Client: The target is a phage transcriptional regulator from Enterobacterales: MKHPAVERAIQIAGSQKSLAVAIGRPQSLISSWLNCKKKVSAKSVPEIVDLTNGEVLAHELRPDLPRVFPAPKD

The starting antibody Fv, numbered sequentially along each chain, is: VH: EVQLVESGGGLVRPGRSLRLSCTVSGFTLKDYHMSWVRQAPGKGLEWISFIRNFRLRGTKEYAASVKGRFTISRDDSKNIAYLQMNSLKTEDTAVYYCTRNTLPSRRKYDERNKEVWGQGTTVTVSS VL: DIQMTQSPSSLSASVGDRVTITCRTSQDIYKFFAWYQQKPGKAPKLLIFDATSLETGVPSRFSGSGSGTVFTLTISSLQPEDFAAYYCQQGNDFPRTFGQGTRLEIK

Co-folded model of the target and the binder:
Amino acid sequence: MKHPAVERAIQIAGSQKSLAVAIGRPQSLISSWLNCKKKVSAKSVPEIVDLTNGEVLAHELRPDLPRVFPAPKD
Amino acid sequence: EVQLVESGGGLVRPGRSLRLSCTVSGFTLKDYHMSWVRQAPGKGLEWISFIRNFRLRGTKEYAASVKGRFTISRDDSKNIAYLQMNSLKTEDTAVYYCTRNTLPSRRKYDERNKEVWGQGTTVTVSS
Amino acid sequence: DIQMTQSPSSLSASVGDRVTITCRTSQDIYKFFAWYQQKPGKAPKLLIFDATSLETGVPSRFSGSGSGTVFTLTISSLQPEDFAAYYCQQGNDFPRTFGQGTRLEIK
Repeated sequence: MKHPAVERAIQIAGSQKSLAVAIGRPQSLISSWLNCKKKVSAKSVPEIVDLTNGEVLAHELRPDLPRVFPAPKD
Repeated sequence: EVQLVESGGGLVRPGRSLRLSCTVSGFTLKDYHMSWVRQAPGKGLEWISFIRNFRLRGTKEYAASVKGRFTISRDDSKNIAYLQMNSLKTEDTAVYYCTRNTLPSRRKYDERNKEVWGQGTTVTVSS
Repeated sequence: DIQMTQSPSSLSASVGDRVTITCRTSQDIYKFFAWYQQKPGKAPKLLIFDATSLETGVPSRFSGSGSGTVFTLTISSLQPEDFAAYYCQQGNDFPRTFGQGTRLEIK
């Protein structure tokens, strides 16, 4: 199972390595998020939202935390 | 209408320099990654360079064949991307295309999902 | 670098034929894979992105399949305008790489 929001973030950054560099994380962690082996670190969520200009949203990265990262009204 | 127009190609001797321009219209360059792809006469396609958008701080990638000699850049205020080609060699002879790379979007059928190519500009490097 | 090997290198076919072109990659690239068409004297045109997704305006007779290391482009009923060169490209790693191309010619 792949994480669709992480996948979109990878495509926007250009590669798993590129996303990792952009947010200051190891590439192995990006891979673990993509493969749903670990949840996306809450600290990284705003960074990913910003670098994607909102094409990836916080609630998509951590759907398990709806109170911390609510879906936008609309 | 989204459009990319390459310019600056020509005939040059080995060791000289050229600067290619990719002038875009119909979209805001700032938000997009851009690439250069070349095709030598009678040959296949070769990816040569990539520059990320403003939010990814315009970071760059190069093929080994051009690294250290070519520099991709962008001027988002003018909606122009560039390829500075130094120390040109005969094997650099090709048609050079700029491309606006796909930008994944939350919206289905978004124009931002569409990859766009220019018409190409020809660079000939010969004695 | 990820090598992309297309087969066949050239192919002759008749209008109405079903044709397939295969691209093999030297390592797993998930679905970050595209097919391009190029007619003589023209820029390449994106046909398929993400291995299976049709680009806007591309006829439904084109389809892509595969993931990982083996990818296939299929044209279900060949039309006269489909005689062209076809290239695969991986978008998983830098440098990006293209296959060597497949020339599809009229029989």

Consultant: The structures and binding effects here, however plausible, are predicted rather than measured.

Client: Heavy R55 in CDR-H2 touches target L51 and hydrogen-bonds to N53. Heavy R106 in CDR-H3 contacts E55 and L57 and forms a salt bridge with E60, though near the like-charged R8. Do R55->V and R106->H undermine predicted binding?

Consultant: Yes, severely, and no reliable pose emerges. Shortening both arginines probably sacrifices their polar contacts, but neither substitution can be blamed alone.

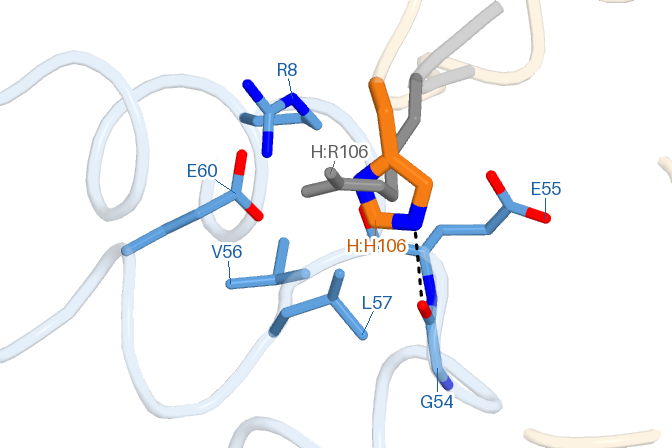
Heavy R106->H near target R8, E55, L57 and E60, with the old side chain gray, the new one orange and target residues blue. Dashes in these pictures mark polar contacts in a single prediction; only those that persist from model to model count as bonds in the text.

Client: Heavy P104 in CDR-H3 rests against target R8, Q11 and I12, and light F32 in CDR-L1 against E7, I10 and Q11. With P104->D and F32->R, is the modelled binder stronger or weaker?

Consultant: Much weaker, with no trustworthy placement. Charged side chains may be poor replacements for rings lying against this helix, even with opposite charges nearby.

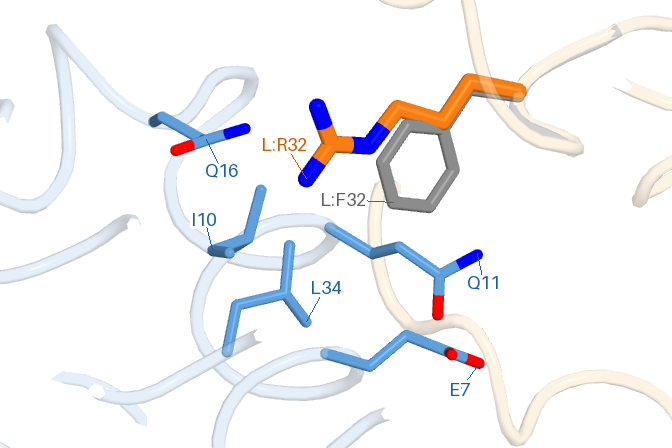
Light F32->R, laid onto the earlier pose, near target E7, I10 and Q11.

Client: What affinity change is expected from heavy P104->V alone, at that same helix contact?

Consultant: A decrease, and the pose is uncertain. Valine is also nonpolar, so proline's shape or its restraint on the loop probably matters.

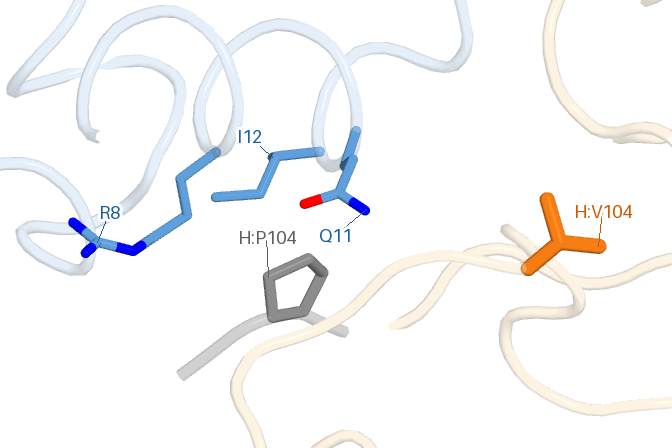
Heavy P104->V, laid onto the earlier pose, near target R8, Q11 and I12.

Client: Light Y30 in CDR-L1 touches target K2 and E7, hydrogen-bonding to E7. Would Y30->E be predicted to hold more firmly?

Consultant: No, far less firmly, with no dependable pose. Glutamate removes the ring and brings negative charge toward E7, and either could hurt.

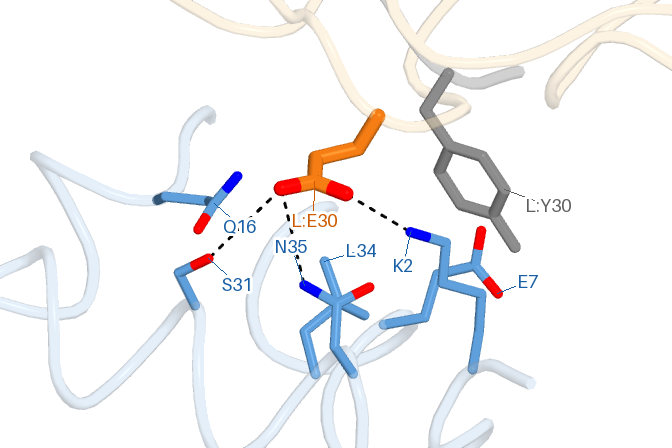
Light Y30->E near target K2, E7 and L34.

Client: Light F94 in CDR-L3 lies against target G14. Does F94->V, together with light Y30->F at the E7 contact, undermine predicted binding?

Consultant: Yes, badly, and the complex cannot be placed reliably. Phenylalanine lacks the hydroxyl for bonding to E7, and valine may cover G14 poorly, but their shares are unknown.

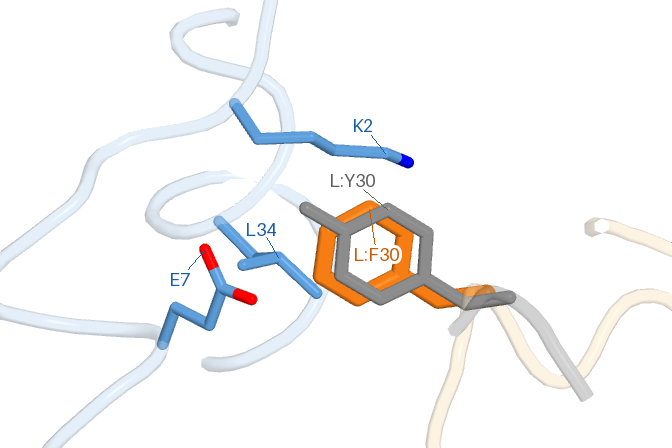
Light Y30->F near target K2, E7 and L34.

Client: Heavy R112 in CDR-H3 forms a salt bridge with target E55. Does R112->G give a stronger or weaker binder in the model?

Consultant: Stronger, so this becomes the current lead. Glycine makes no steady target contact, and heavy R55 loses its touch on L51. The contacts don't explain the gain, though that salt bridge seems dispensable.

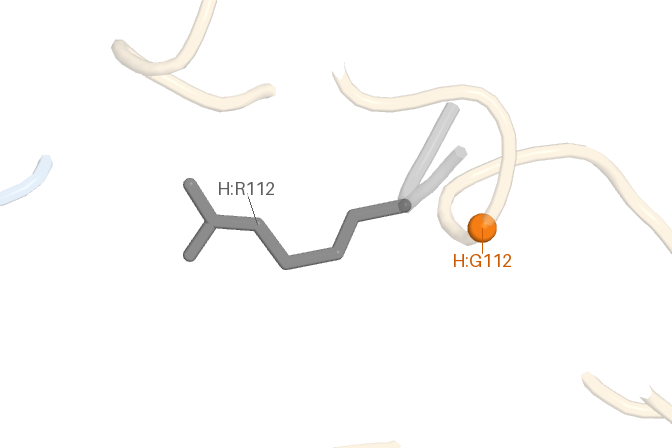
Heavy R112->G, with the old binder laid onto the new pose and no target residue close enough to draw.

Client: Heavy L56 in CDR-H2 nestles against target I12 and L51, and light D50 in CDR-L2 hydrogen-bonds to Q11. What is the expected affinity change for L56->Q with D50->S?

Consultant: A large decrease from the current lead. Glutamine still touches I12 and bonds to L51's backbone, but serine loses Q11, and light K31 loses its salt bridge with E7. New contacts to target E55, L34 and Q16 apparently cannot offset those losses and a polar group in a hydrophobic patch.

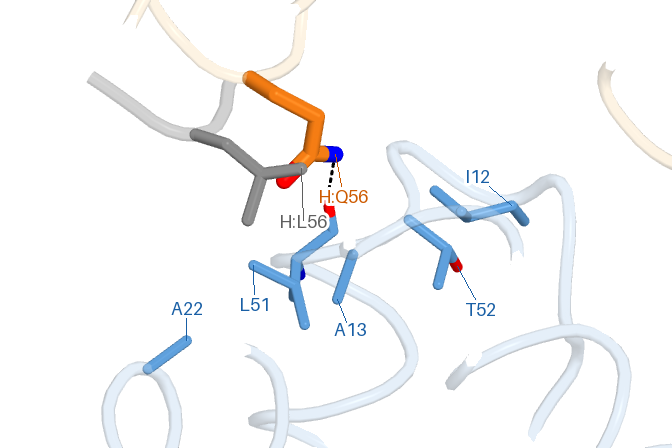
Heavy L56->Q near target I12, A13 and L51.

Client: Heavy R55 now touches target N53 and bonds to the backbone of target D50, while heavy L103 in CDR-H3 grazes Q11 and I12. Would R55->I with L103->T tighten the predicted hold?

Consultant: No, it loosens greatly. Isoleucine contacts L51 and N53, and threonine contacts I12, but the backbone bond is gone. That loss may matter, although the substitutions are not separated.

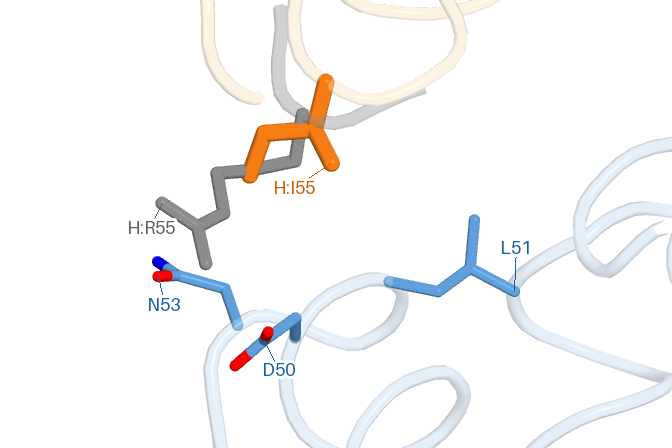
Heavy R55->I near target D50, L51 and N53.

Client: Light D93 in CDR-L3 only brushes target S15. Does D93->G, with light D50->E at the Q11 bond, undermine the current lead's predicted binding?

Consultant: Yes, heavily, and the pose changes. Glutamate has no steady target contact, while glycine's backbone bonds to E55. Aspartate's shorter reach may suit Q11, but glycine could also unsettle its loop.

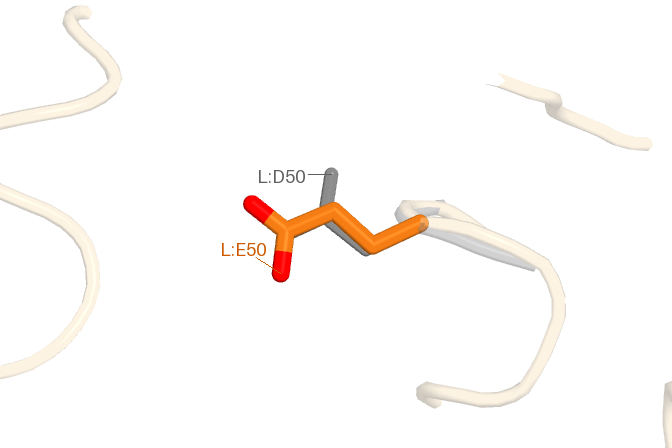
Light D50->E, with the old binder laid onto the new pose and no target residue close enough to draw.

Client: Heavy R52 in CDR-H2 hydrogen-bonds to target S18 and the A13 backbone. With R52->N and light Y30->F at K2 and E7, would you predict a stronger or weaker binder?

Consultant: Far weaker. Asparagine scarcely reaches A13 and S18, and phenylalanine touches E7 without bonding to it and loses K2. The missing hydrogen bonds probably outweigh contacts gained elsewhere by heavy R55, L56 and R106.

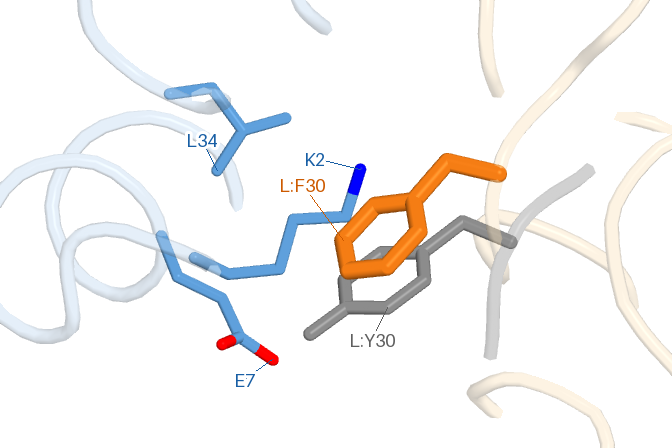
Light Y30->F near target K2, E7 and L34.

Client: Heavy G112 has no steady target contact, and heavy R55 still meets target D50 and N53. What affinity change is expected from R55->N with G112->Y?

Consultant: An increase, and both carry forward into the current lead. Asparagine keeps the D50 backbone bond and touches L51 and N53, while heavy L56 adds A13. Tyrosine makes no steady contact. A compact hydrogen-bond donor plausibly suits position 55, though the credit cannot be divided.

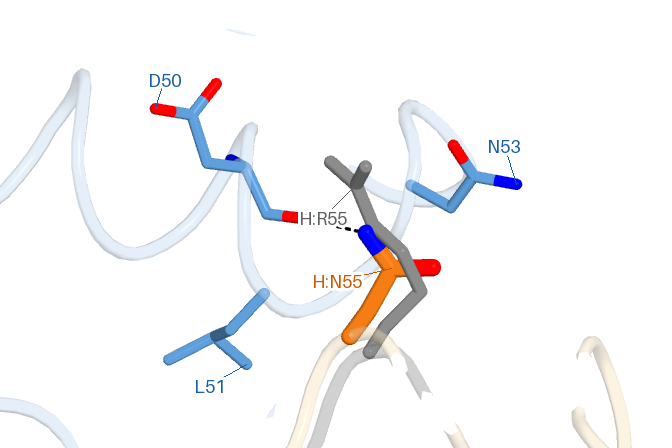
Heavy R55->N near target D50, L51 and N53.

Client: Heavy L56 now sits among target I12, A13 and L51. Would L56->Y be expected to grip more firmly?

Consultant: No, much less firmly, and no convincing pose remains. Tyrosine is probably too bulky for this hydrophobic patch.

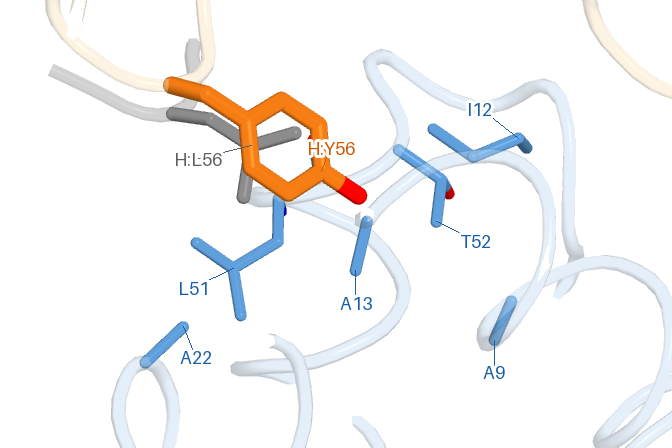
Heavy L56->Y near target I12, A13 and L51.

Client: Light S53 in CDR-L2 makes no steady target contact. Does S53->T undermine predicted binding?

Consultant: No, it keeps pace, and the current lead stays unchanged. Threonine makes no steady contact either, so its extra methyl probably has little to affect.

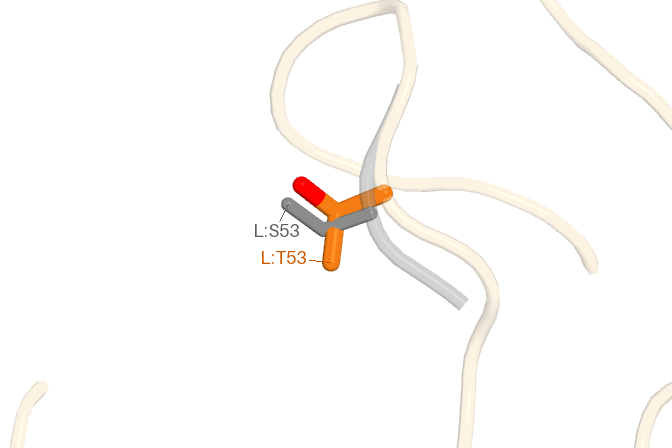
Light S53->T, with no target residue close enough to draw.

Client: Heavy H33 in CDR-H1 bonds to the backbone of target I12, and heavy T102 in CDR-H3 has no steady contact. Is the mutant with H33->N and T102->Y predicted to be stronger or weaker?

Consultant: Stronger, and it becomes the current lead. Asparagine preserves the I12 bond, and tyrosine just grazes Q11. Heavy S105 and Y112 now hydrogen-bond to E55, with Y112 also leaning on it, as heavy R106 lets go of it. The gain may come from CDR-H3 resettling around E55, but neither substitution is isolated.

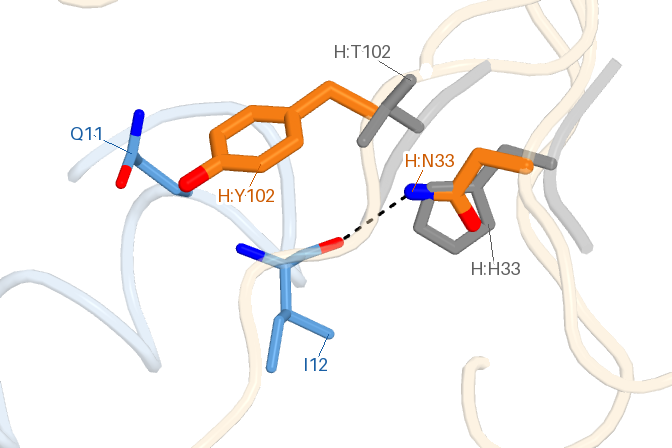
Heavy H33->N and T102->Y near target Q11 and I12.

Client: Light R96 in CDR-L3 bonds to the backbone of target G14. What is the expected affinity change for R96->F with heavy L56->V, at the I12, A13 and L51 patch?

Consultant: A large decrease, without a reliable pose. Phenylalanine's side chain cannot donate that bond, and valine may underfill the patch. Either could be responsible.

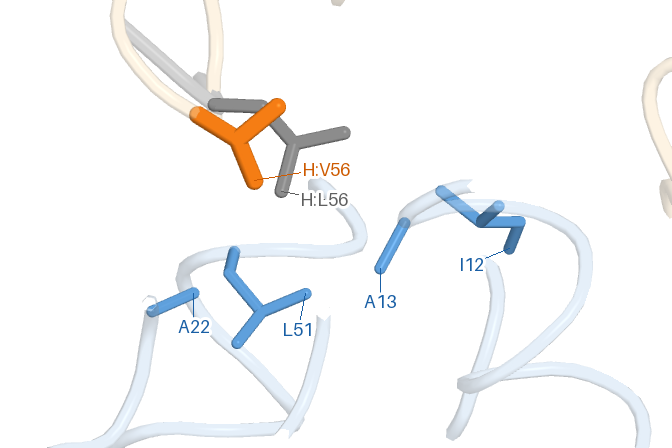
Heavy L56->V near target I12, A13 and L51.

Client: Which design comes out best overall?

Consultant: The current lead, carrying heavy H33->N, R55->N, T102->Y and R112->Y, the last by way of glycine. Its interface is confidently modelled, and it is predicted to bind far better than the start: VH: EVQLVESGGGLVRPGRSLRLSCTVSGFTLKDYNMSWVRQAPGKGLEWISFIRNFNLRGTKEYAASVKGRFTISRDDSKNIAYLQMNSLKTEDTAVYYCTRNYLPSRRKYDEYNKEVWGQGTTVTVSS VL: DIQMTQSPSSLSASVGDRVTITCRTSQDIYKFFAWYQQKPGKAPKLLIFDATSLETGVPSRFSGSGSGTVFTLTISSLQPEDFAAYYCQQGNDFPRTFGQGTRLEIK

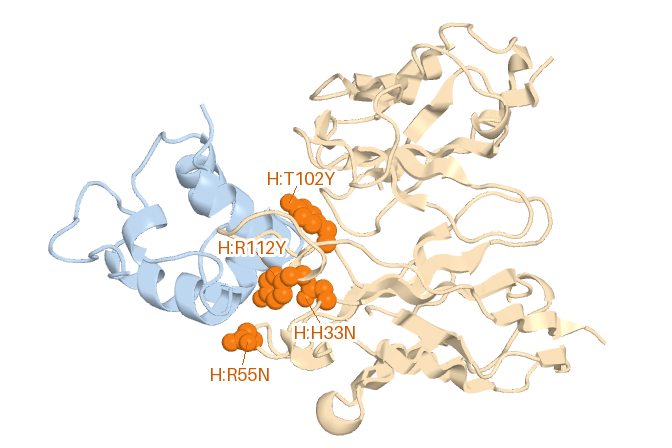
The whole final complex, with the target pale blue, the binder pale orange and side chains that differ from the start as orange spheres.

Client: What does this target want from a binder?

Consultant: The predictions favor close-fitting side chains along the target's E7 to A13 helix: proline at heavy 104, leucine at heavy 56, tyrosine at light 30 and phenylalanine at light 32, with light F94 over G14 and S15. Light K31 pairs with E7, and light D50 accepts a bond from Q11.

They also favor hydrogen-bond donors facing the target's backbone: heavy N33 at I12, heavy R52 at A13, light R96 at G14 and heavy N55 at D50. Target E55 is met by heavy S105 and Y112 and a salt bridge from heavy R107, so heavy 112 needs no arginine.

They argue against valine at heavy 104, a bulky ring at heavy 56 and an acid at light 30. Removing the donors, charging the nonpolar contacts or changing light D50 also looks risky, though that evidence comes from paired substitutions.